How does a binder grip a surface where greasy side chains lie among charged and polar ones? That was the problem posed by this site on large ribosomal subunit protein uL30, where isoleucines and valines sit beside arginines, an asparagine and a histidine. A partner has to cover the hydrocarbon without stranding polar groups away from water.

The target sequence was: MSKTKEGTIKVKLVRSLIGIPEKQRRIVRALGLRKLNKIRIHKDTSSIRGMITKVNHLVIVERDKK

The starting binder, a nanobody of 118 residues, was: QVKLEESGGGLVQAGGSLRLSCAASGRTSSLNQMGWFRQTPGKERELVAAIFWSDGSTHYADSVKGRFTISRDNAKSTVYLQMNSLKPEDTAVYYCAALFKYEIDYYWGPGTQVTVSS

In silico complex, binder last:
């Protein structure tokens, strides 16, 4: 069963980056989230998961998960 | 273990209101956010509203802004969704969701059906 996008994570930036440490801002930029309410779809890899966990207080993660 | 207990769904006529509740237990000291997603058959589960536990800030899907209000009782680790001016297109199974610090996988409630008849 490959189909349902298993292997993808949709990430939306929903909080301001004002006052956020530069290390976390770099992670947000690396995820492709350059402005508020921007959405990006990424492959579900350990690297992407690691990045998201470091900024999960700034984003909403939407996944198709069974 | 983490449990999410939902209540408040049901059948209502268009223009009506419903209030959903979801209480979290287990690991609640590390809550990062709670919220509501919804799903109709054959479609992806979509965000409705979320509230971040650190400061109570909220986020809404565009389709529900101005009609739905998310709130919380921080001491009870409970989130509420007040749904006003309901439309038939709001019909869906509504899932409570919780995210804990340093994780990316939401914990999900069993879902509650909301049906809005015209």

Every structure and outcome here came from computation, and none was measured in an experiment. Residues are numbered sequentially along each chain, without an antibody numbering scheme.

In the starting model, all three binding loops reached the target. Gln33 of CDR1 hydrogen-bonded to the backbone of target Val59, Phe52 of CDR2 lay against target Val14, Arg15 and His57, and Ile104 of CDR3 rested on a target helix.

## Mutant 1: positions 32, 102 and 104

According to the structural model, leucine in place of Asn32, glycine in place of Tyr102 and valine in place of Ile104 together increased binding. In CDR1, leucine kept the contact with target Asn56. In CDR3, glycine removed a ring that had only grazed the target, while valine stayed on target Arg49 and Ile52 but let go of Thr53. These contacts did not explain the gain, and no single swap could be credited. All three were carried forward as the running best.

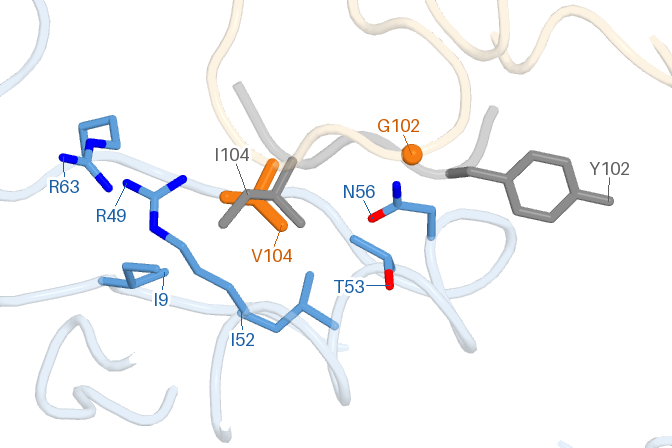
Valine in place of Ile104 and glycine in place of Tyr102, with old side chains gray, new ones orange, and target residues including Arg49, Ile52 and Thr53 blue. Each close-up shows one of several predicted models, with close polar atoms joined by dashes; the text goes by what most predictions agree on, which may be fewer bonds.

## Mutant 2: positions 50, 52 and 99

With valine in place of Ala50, threonine in place of Phe52 and serine in place of Leu99, predicted binding deteriorated sharply. Ala50 had touched target Ile60, Leu99 had brushed target Asn56, and Phe52 had covered its patch of target loops. The mutant could not be placed reliably, so losing the ring was only a plausible cause.

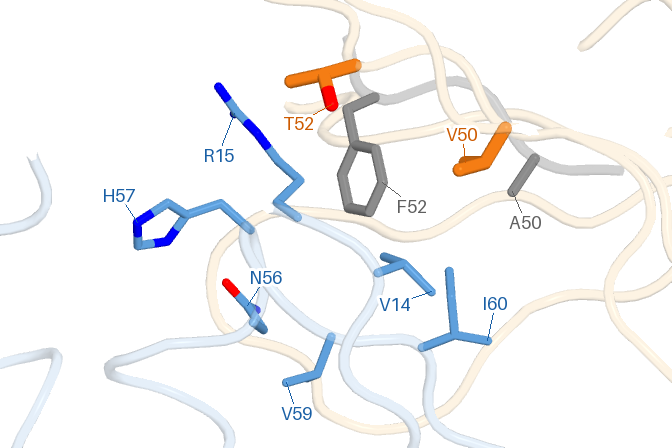
Threonine in place of Phe52 and valine in place of Ala50, with target Val14, Arg15, His57 and Ile60.

## Mutant 3: position 52

Carrying tyrosine in place of Phe52, the binder was predicted to bind far worse than the running best. The swap added just a hydroxyl to the ring that had met target Val14, Arg15 and His57. That polar group may have been hard to accommodate, though no dependable pose emerged to show it.

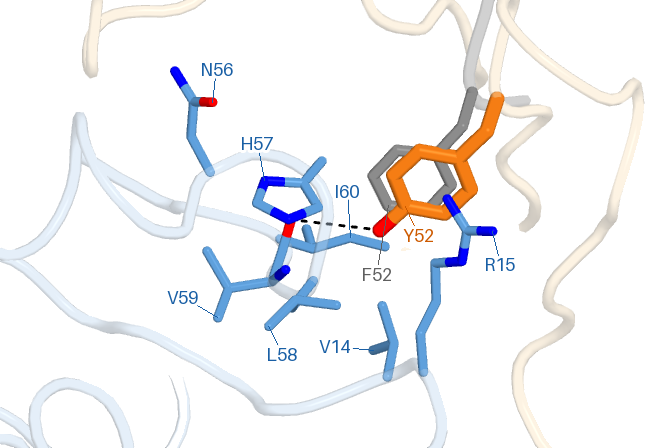
Tyrosine in place of Phe52, with target Val14, Arg15 and His57.

## Mutant 4: position 99

In the model, phenylalanine in place of Leu99 decreased binding. This CDR3 leucine had hardly reached target Asn56. Perhaps a rigid ring fitted poorly there, but the mutant's placement was too uncertain to tell.

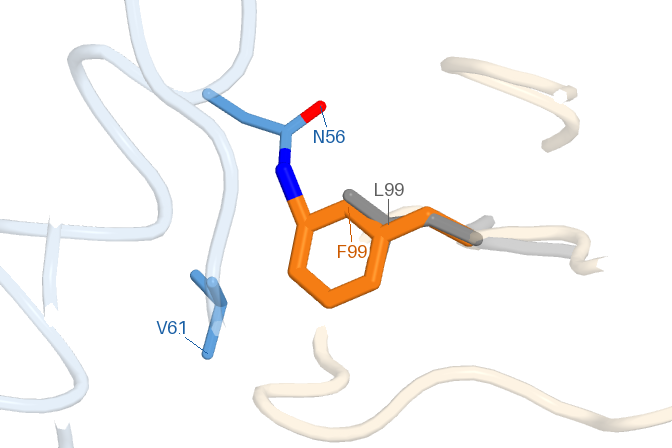
Phenylalanine in place of Leu99, with target Asn56 and Val61.

## Mutant 5: position 102

With arginine in place of Gly102, computed binding remained comparable. Glycine had skimmed target Thr53, and arginine merely skimmed Thr53 and Asn56, suggesting a position at the rim of the interface. Glycine stayed.

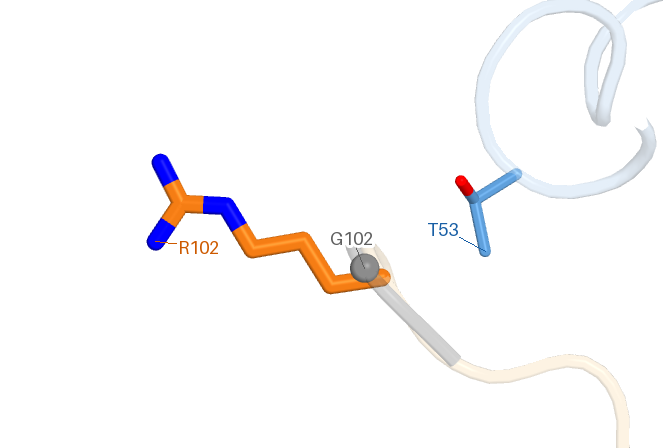
Arginine in place of Gly102, with target Thr53.

## Mutant 6: position 52

Carrying only threonine in place of Phe52, the binder was expected to bind worse than the running best. No trustworthy pose was found, but a short, branched side chain probably could not span target Val14, Arg15 and His57 as the ring had. This swap could thus account for part of the loss in mutant 2.

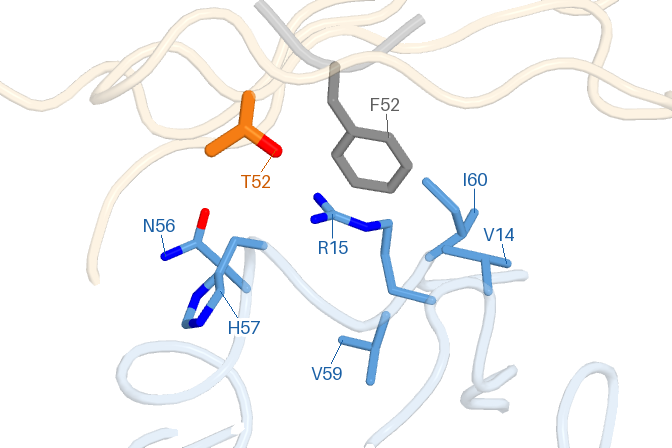
Threonine in place of Phe52, with target Val14, Arg15 and His57.

## Mutant 7: position 106

According to the model, tryptophan in place of Tyr106 increased binding. Both CDR3 residues hydrogen-bonded to the backbone of target Val61, although tryptophan gave up the packing against it. Meanwhile, binder Gln33 gained a hydrogen bond to the backbone of target Asn56, so the larger ring may have seated the loops more favorably. Trp106 joined the running best.

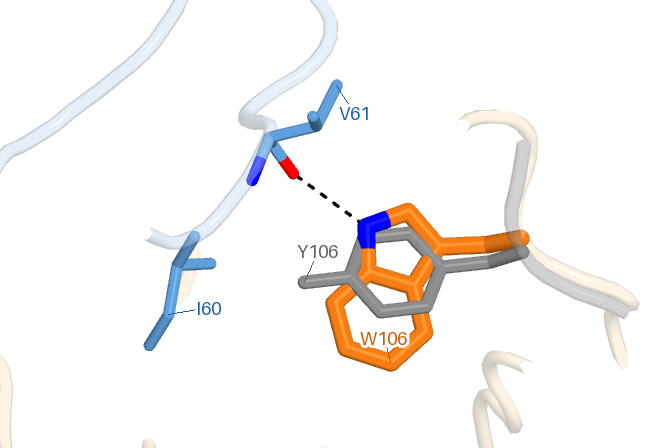
Tryptophan in place of Tyr106, with target Ile60 and Val61.

## Mutant 8: position 104

With threonine in place of Val104, predicted binding deteriorated. The two are nearly the same shape, and both lay against target Arg49 and Ile52. The likely difference was chemical: a hydroxyl is a poorer partner than a methyl for isoleucine and the hydrocarbon stem of arginine.

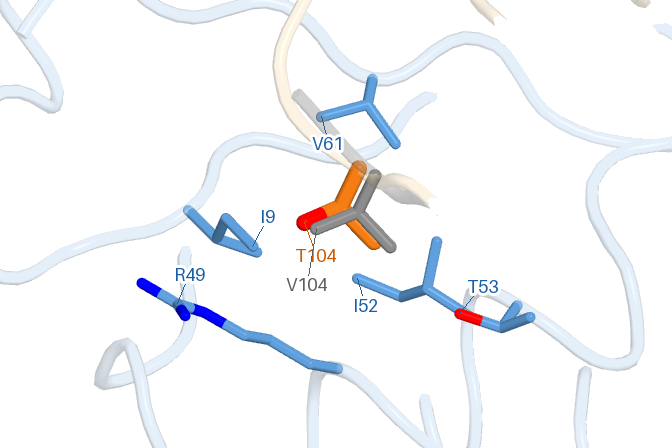
Threonine in place of Val104, with target Ile9, Arg49 and Ile52.

## Mutant 9: positions 32, 102 and 106

Carrying asparagine in place of Leu32, aspartate in place of Gly102 and tyrosine in place of Trp106, the binder was predicted to bind far worse than the running best. Yet Asn32 added a hydrogen bond to target Asn56, Tyr106 regained its packing on target Val61, and Asp102 stayed peripheral. The contacts did not explain the loss, though undoing mutant 7 probably contributed.

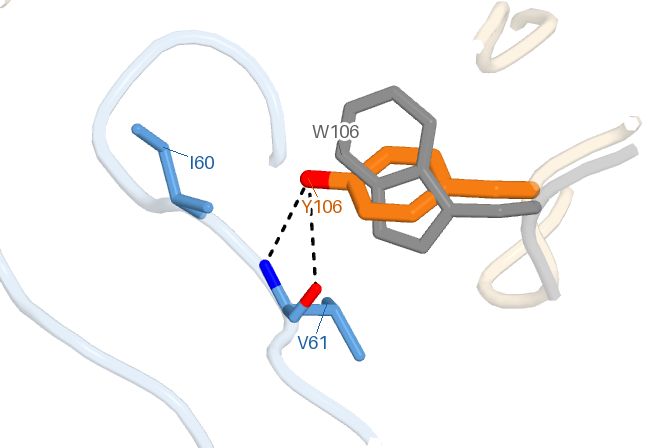
Tyrosine in place of Trp106, with target Ile60 and Val61.

## Mutant 10: position 57

In the model, threonine in place of Ser57 left binding essentially unaffected. This CDR2 position traded a hydrogen bond to target Arg15 for packing against it, apparently an even exchange. Serine was retained.

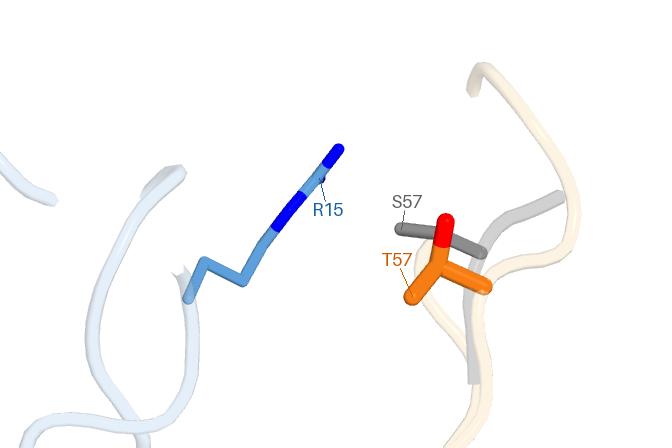
Threonine in place of Ser57, with target Arg15.

## Mutant 11: position 52

With tyrosine in place of Phe52, now alongside Trp106, computed binding deteriorated greatly. Tyrosine still lay against target Arg15 and His57 and hydrogen-bonded to the backbone of target His57 and Val59, but it lost Val14. Presumably the new bonds did not repay the lost packing and the cost of taking a hydroxyl out of water.

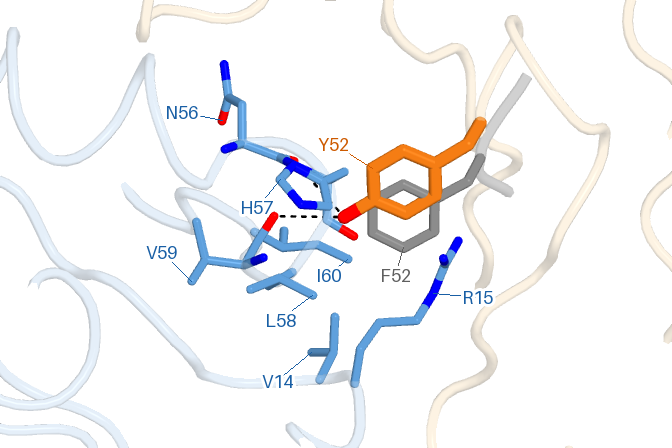
Tyrosine in place of Phe52, with target Val14, Arg15, His57 and Val59.

## Mutant 12: positions 99 and 104

Carrying isoleucine in place of both Leu99 and Val104, the binder was expected to bind like the running best. Position 99 lost its faint touch on target Asn56, while Ile104 reached target Thr53 as well as Arg49 and Ile52. Both swaps preserved aliphatic character, and neither was kept.

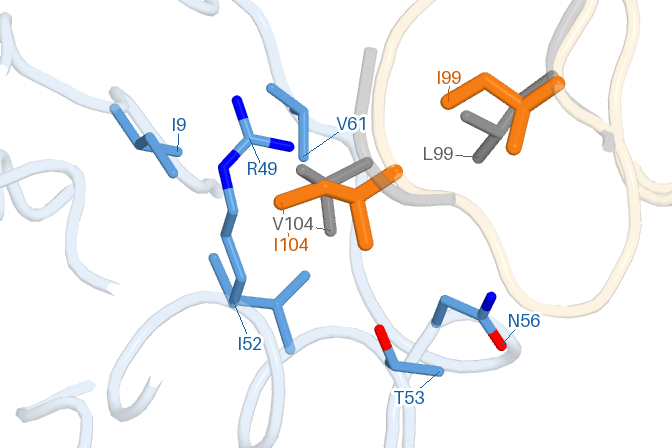
Isoleucine in place of Val104 and Leu99, with target Arg49, Ile52, Thr53 and Asn56.

## Mutant 13: position 102

According to the model, glutamine in place of Gly102 left binding about the same. Like glycine, it scarcely met target Thr53, supporting the idea that a side chain had little to do here. The running best was unchanged.

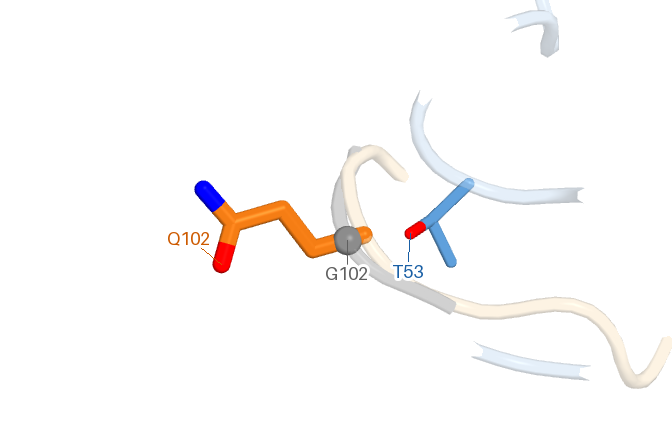
Glutamine in place of Gly102, with target Thr53.

## Mutant 14: positions 32 and 50

With lysine in place of Leu32 and methionine in place of Ala50, predicted binding improved. In CDR2, methionine settled against target Ile60, which alanine by then only grazed. Lysine loosened the contact with target Asn56, and hydrogen bonds from binder His59 to target Lys12 and from the backbone of binder Glu103 to target Asn56 disappeared. Better coverage of Ile60 may have outweighed these losses, but neither swap was tried alone. Both were carried forward.

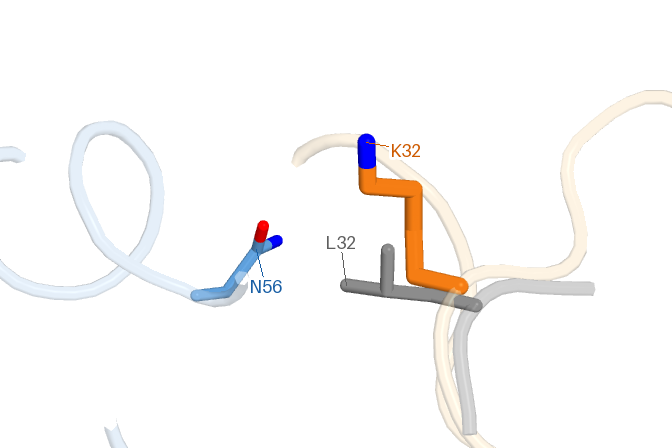
Lysine in place of Leu32, with target Asn56.

## Mutant 15: position 105

Carrying glutamine in place of Asp105, the binder was predicted to bind worse than the running best. At this stage the CDR3 aspartate formed a salt bridge with target Arg49. Neutral glutamine only brushed target Asp44 and Arg63, suggesting that the negative charge mattered.

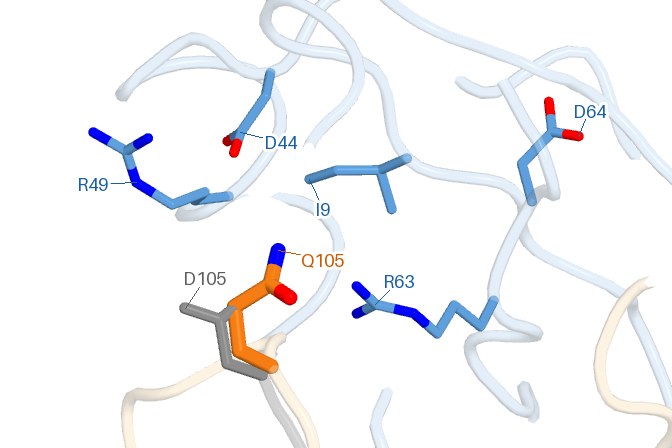
Glutamine in place of Asp105, with target Asp44, Arg49 and Arg63.

## Mutant 16: position 52

In the model, tyrosine in place of Phe52, now alongside Met50, decreased binding. Tyrosine hydrogen-bonded to target Arg15 and kept His57, but left Val14 and Ile60. The binder shifted: its Leu47 and Met50 came off target Ile60, and its Gln33 lost the bond to target Val59. New contacts, including framework Phe37 against target Ile60, apparently did not compensate.

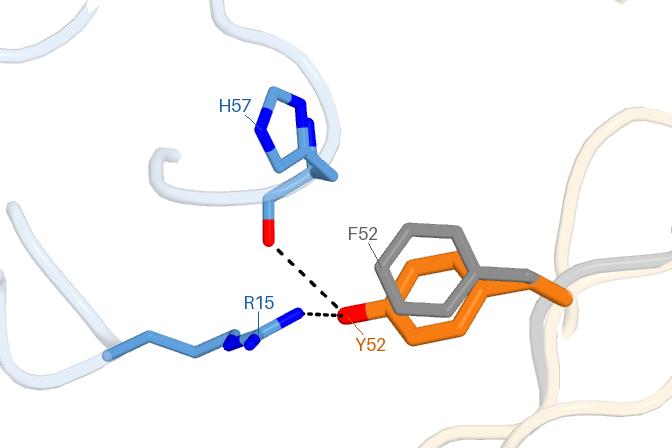
Tyrosine in place of Phe52, with target Arg15 and His57 and the old binder laid onto the new pose.

## Mutant 17: positions 32, 55 and 57

With leucine in place of Lys32, threonine in place of Asp55 and glycine in place of Ser57, computed binding improved. Leucine lay against target Thr53 and Asn56, where lysine had made little contact. CDR2 surrendered its salt bridge and serine hydrogen bond to target Arg15, and Thr55 met target His57 instead.

The pose shifted too. The backbone of binder Thr58 now bonded to target Arg15, and binder Leu99 and Lys101 reached target Val61 and Thr53, respectively. Binder Glu44 lost its salt bridge to target Lys10, while binder His59 and Val104 left target Ile60 and Ile52. The gain may have come from this overall reseating, and all three swaps were kept.

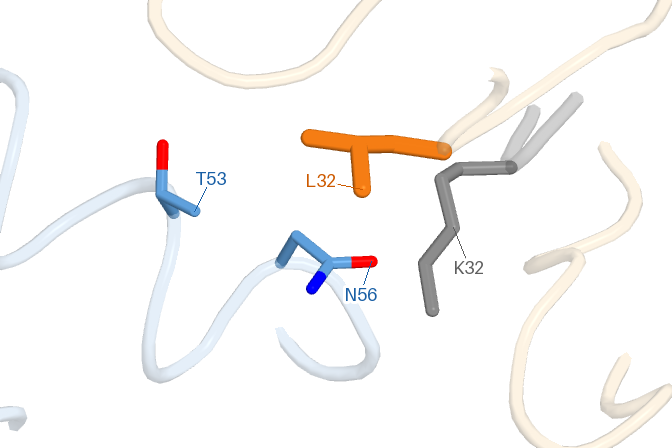
Leucine in place of Lys32, with target Thr53 and Asn56.

## Mutant 18: positions 52, 54 and 104

Carrying threonine in place of Phe52, leucine in place of Ser54 and glutamine in place of Val104, the binder was predicted to bind far worse than the running best. Ser54 in CDR2 had only skirted target Asn56 and His57, whereas Phe52 had covered its broad patch and Val104 had rested on target Ile9 and Arg49. Making both nonpolar positions polar was the likely cost, although there was no reliable pose to inspect.

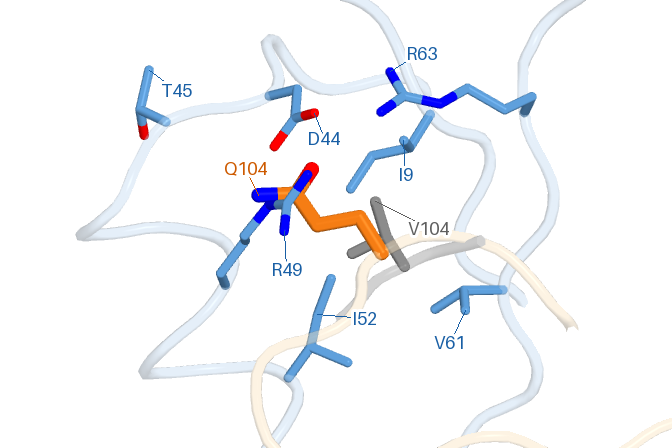
Glutamine in place of Val104, with target Ile9, Arg49 and Ile52 and the mutant laid onto the earlier design's pose.

## The design and the site

The best design overall was mutant 17, predicted to bind far better than the start, with a confidently modelled interface. It differed from the start by Leu32, Met50, Thr55, Gly57, Gly102, Val104 and Trp106.

Its sequence was: QVKLEESGGGLVQAGGSLRLSCAASGRTSSLLQMGWFRQTPGKERELVAMIFWSTGGTHYADSVKGRFTISRDNAKSTVYLQMNSLKPEDTAVYYCAALFKGEVDWYWGPGTQVTVSS

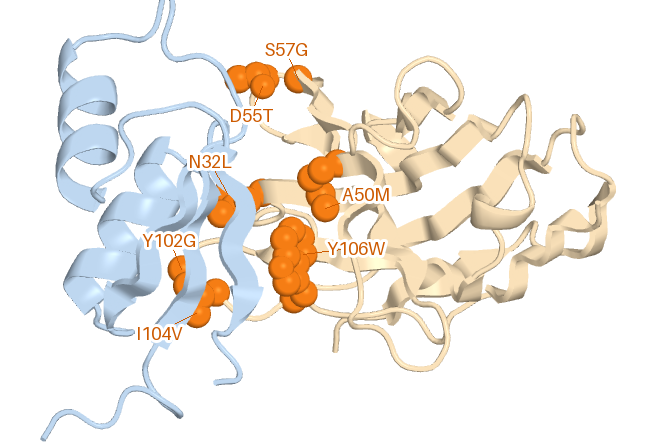
The whole final complex, with the target pale blue, the binder pale orange and side chains that differ from the start as orange spheres.

So what did this target want? Above all, the predictions favored phenylalanine at binder position 52, across target Val14, Arg15, His57 and Ile60. In CDR3 they favored an aliphatic side chain at 104, a negative charge at 105 near the target's arginines, and tryptophan at 106, which, like binder Gln33, hydrogen-bonded to the target's backbone. Met50 against target Ile60 and Leu32 against target Thr53 and Asn56 added packing, although, like Thr55 and Gly57, they were favored only in combinations. Position 102 tolerated arginine or glutamine before the pose shifted.

The predictions argued against tyrosine or threonine at 52, phenylalanine at 99, a polar side chain at 104 and loss of the charge at 105. On this surface, an added hydrogen bond was no guarantee of better predicted binding, especially when it came at the expense of nonpolar packing.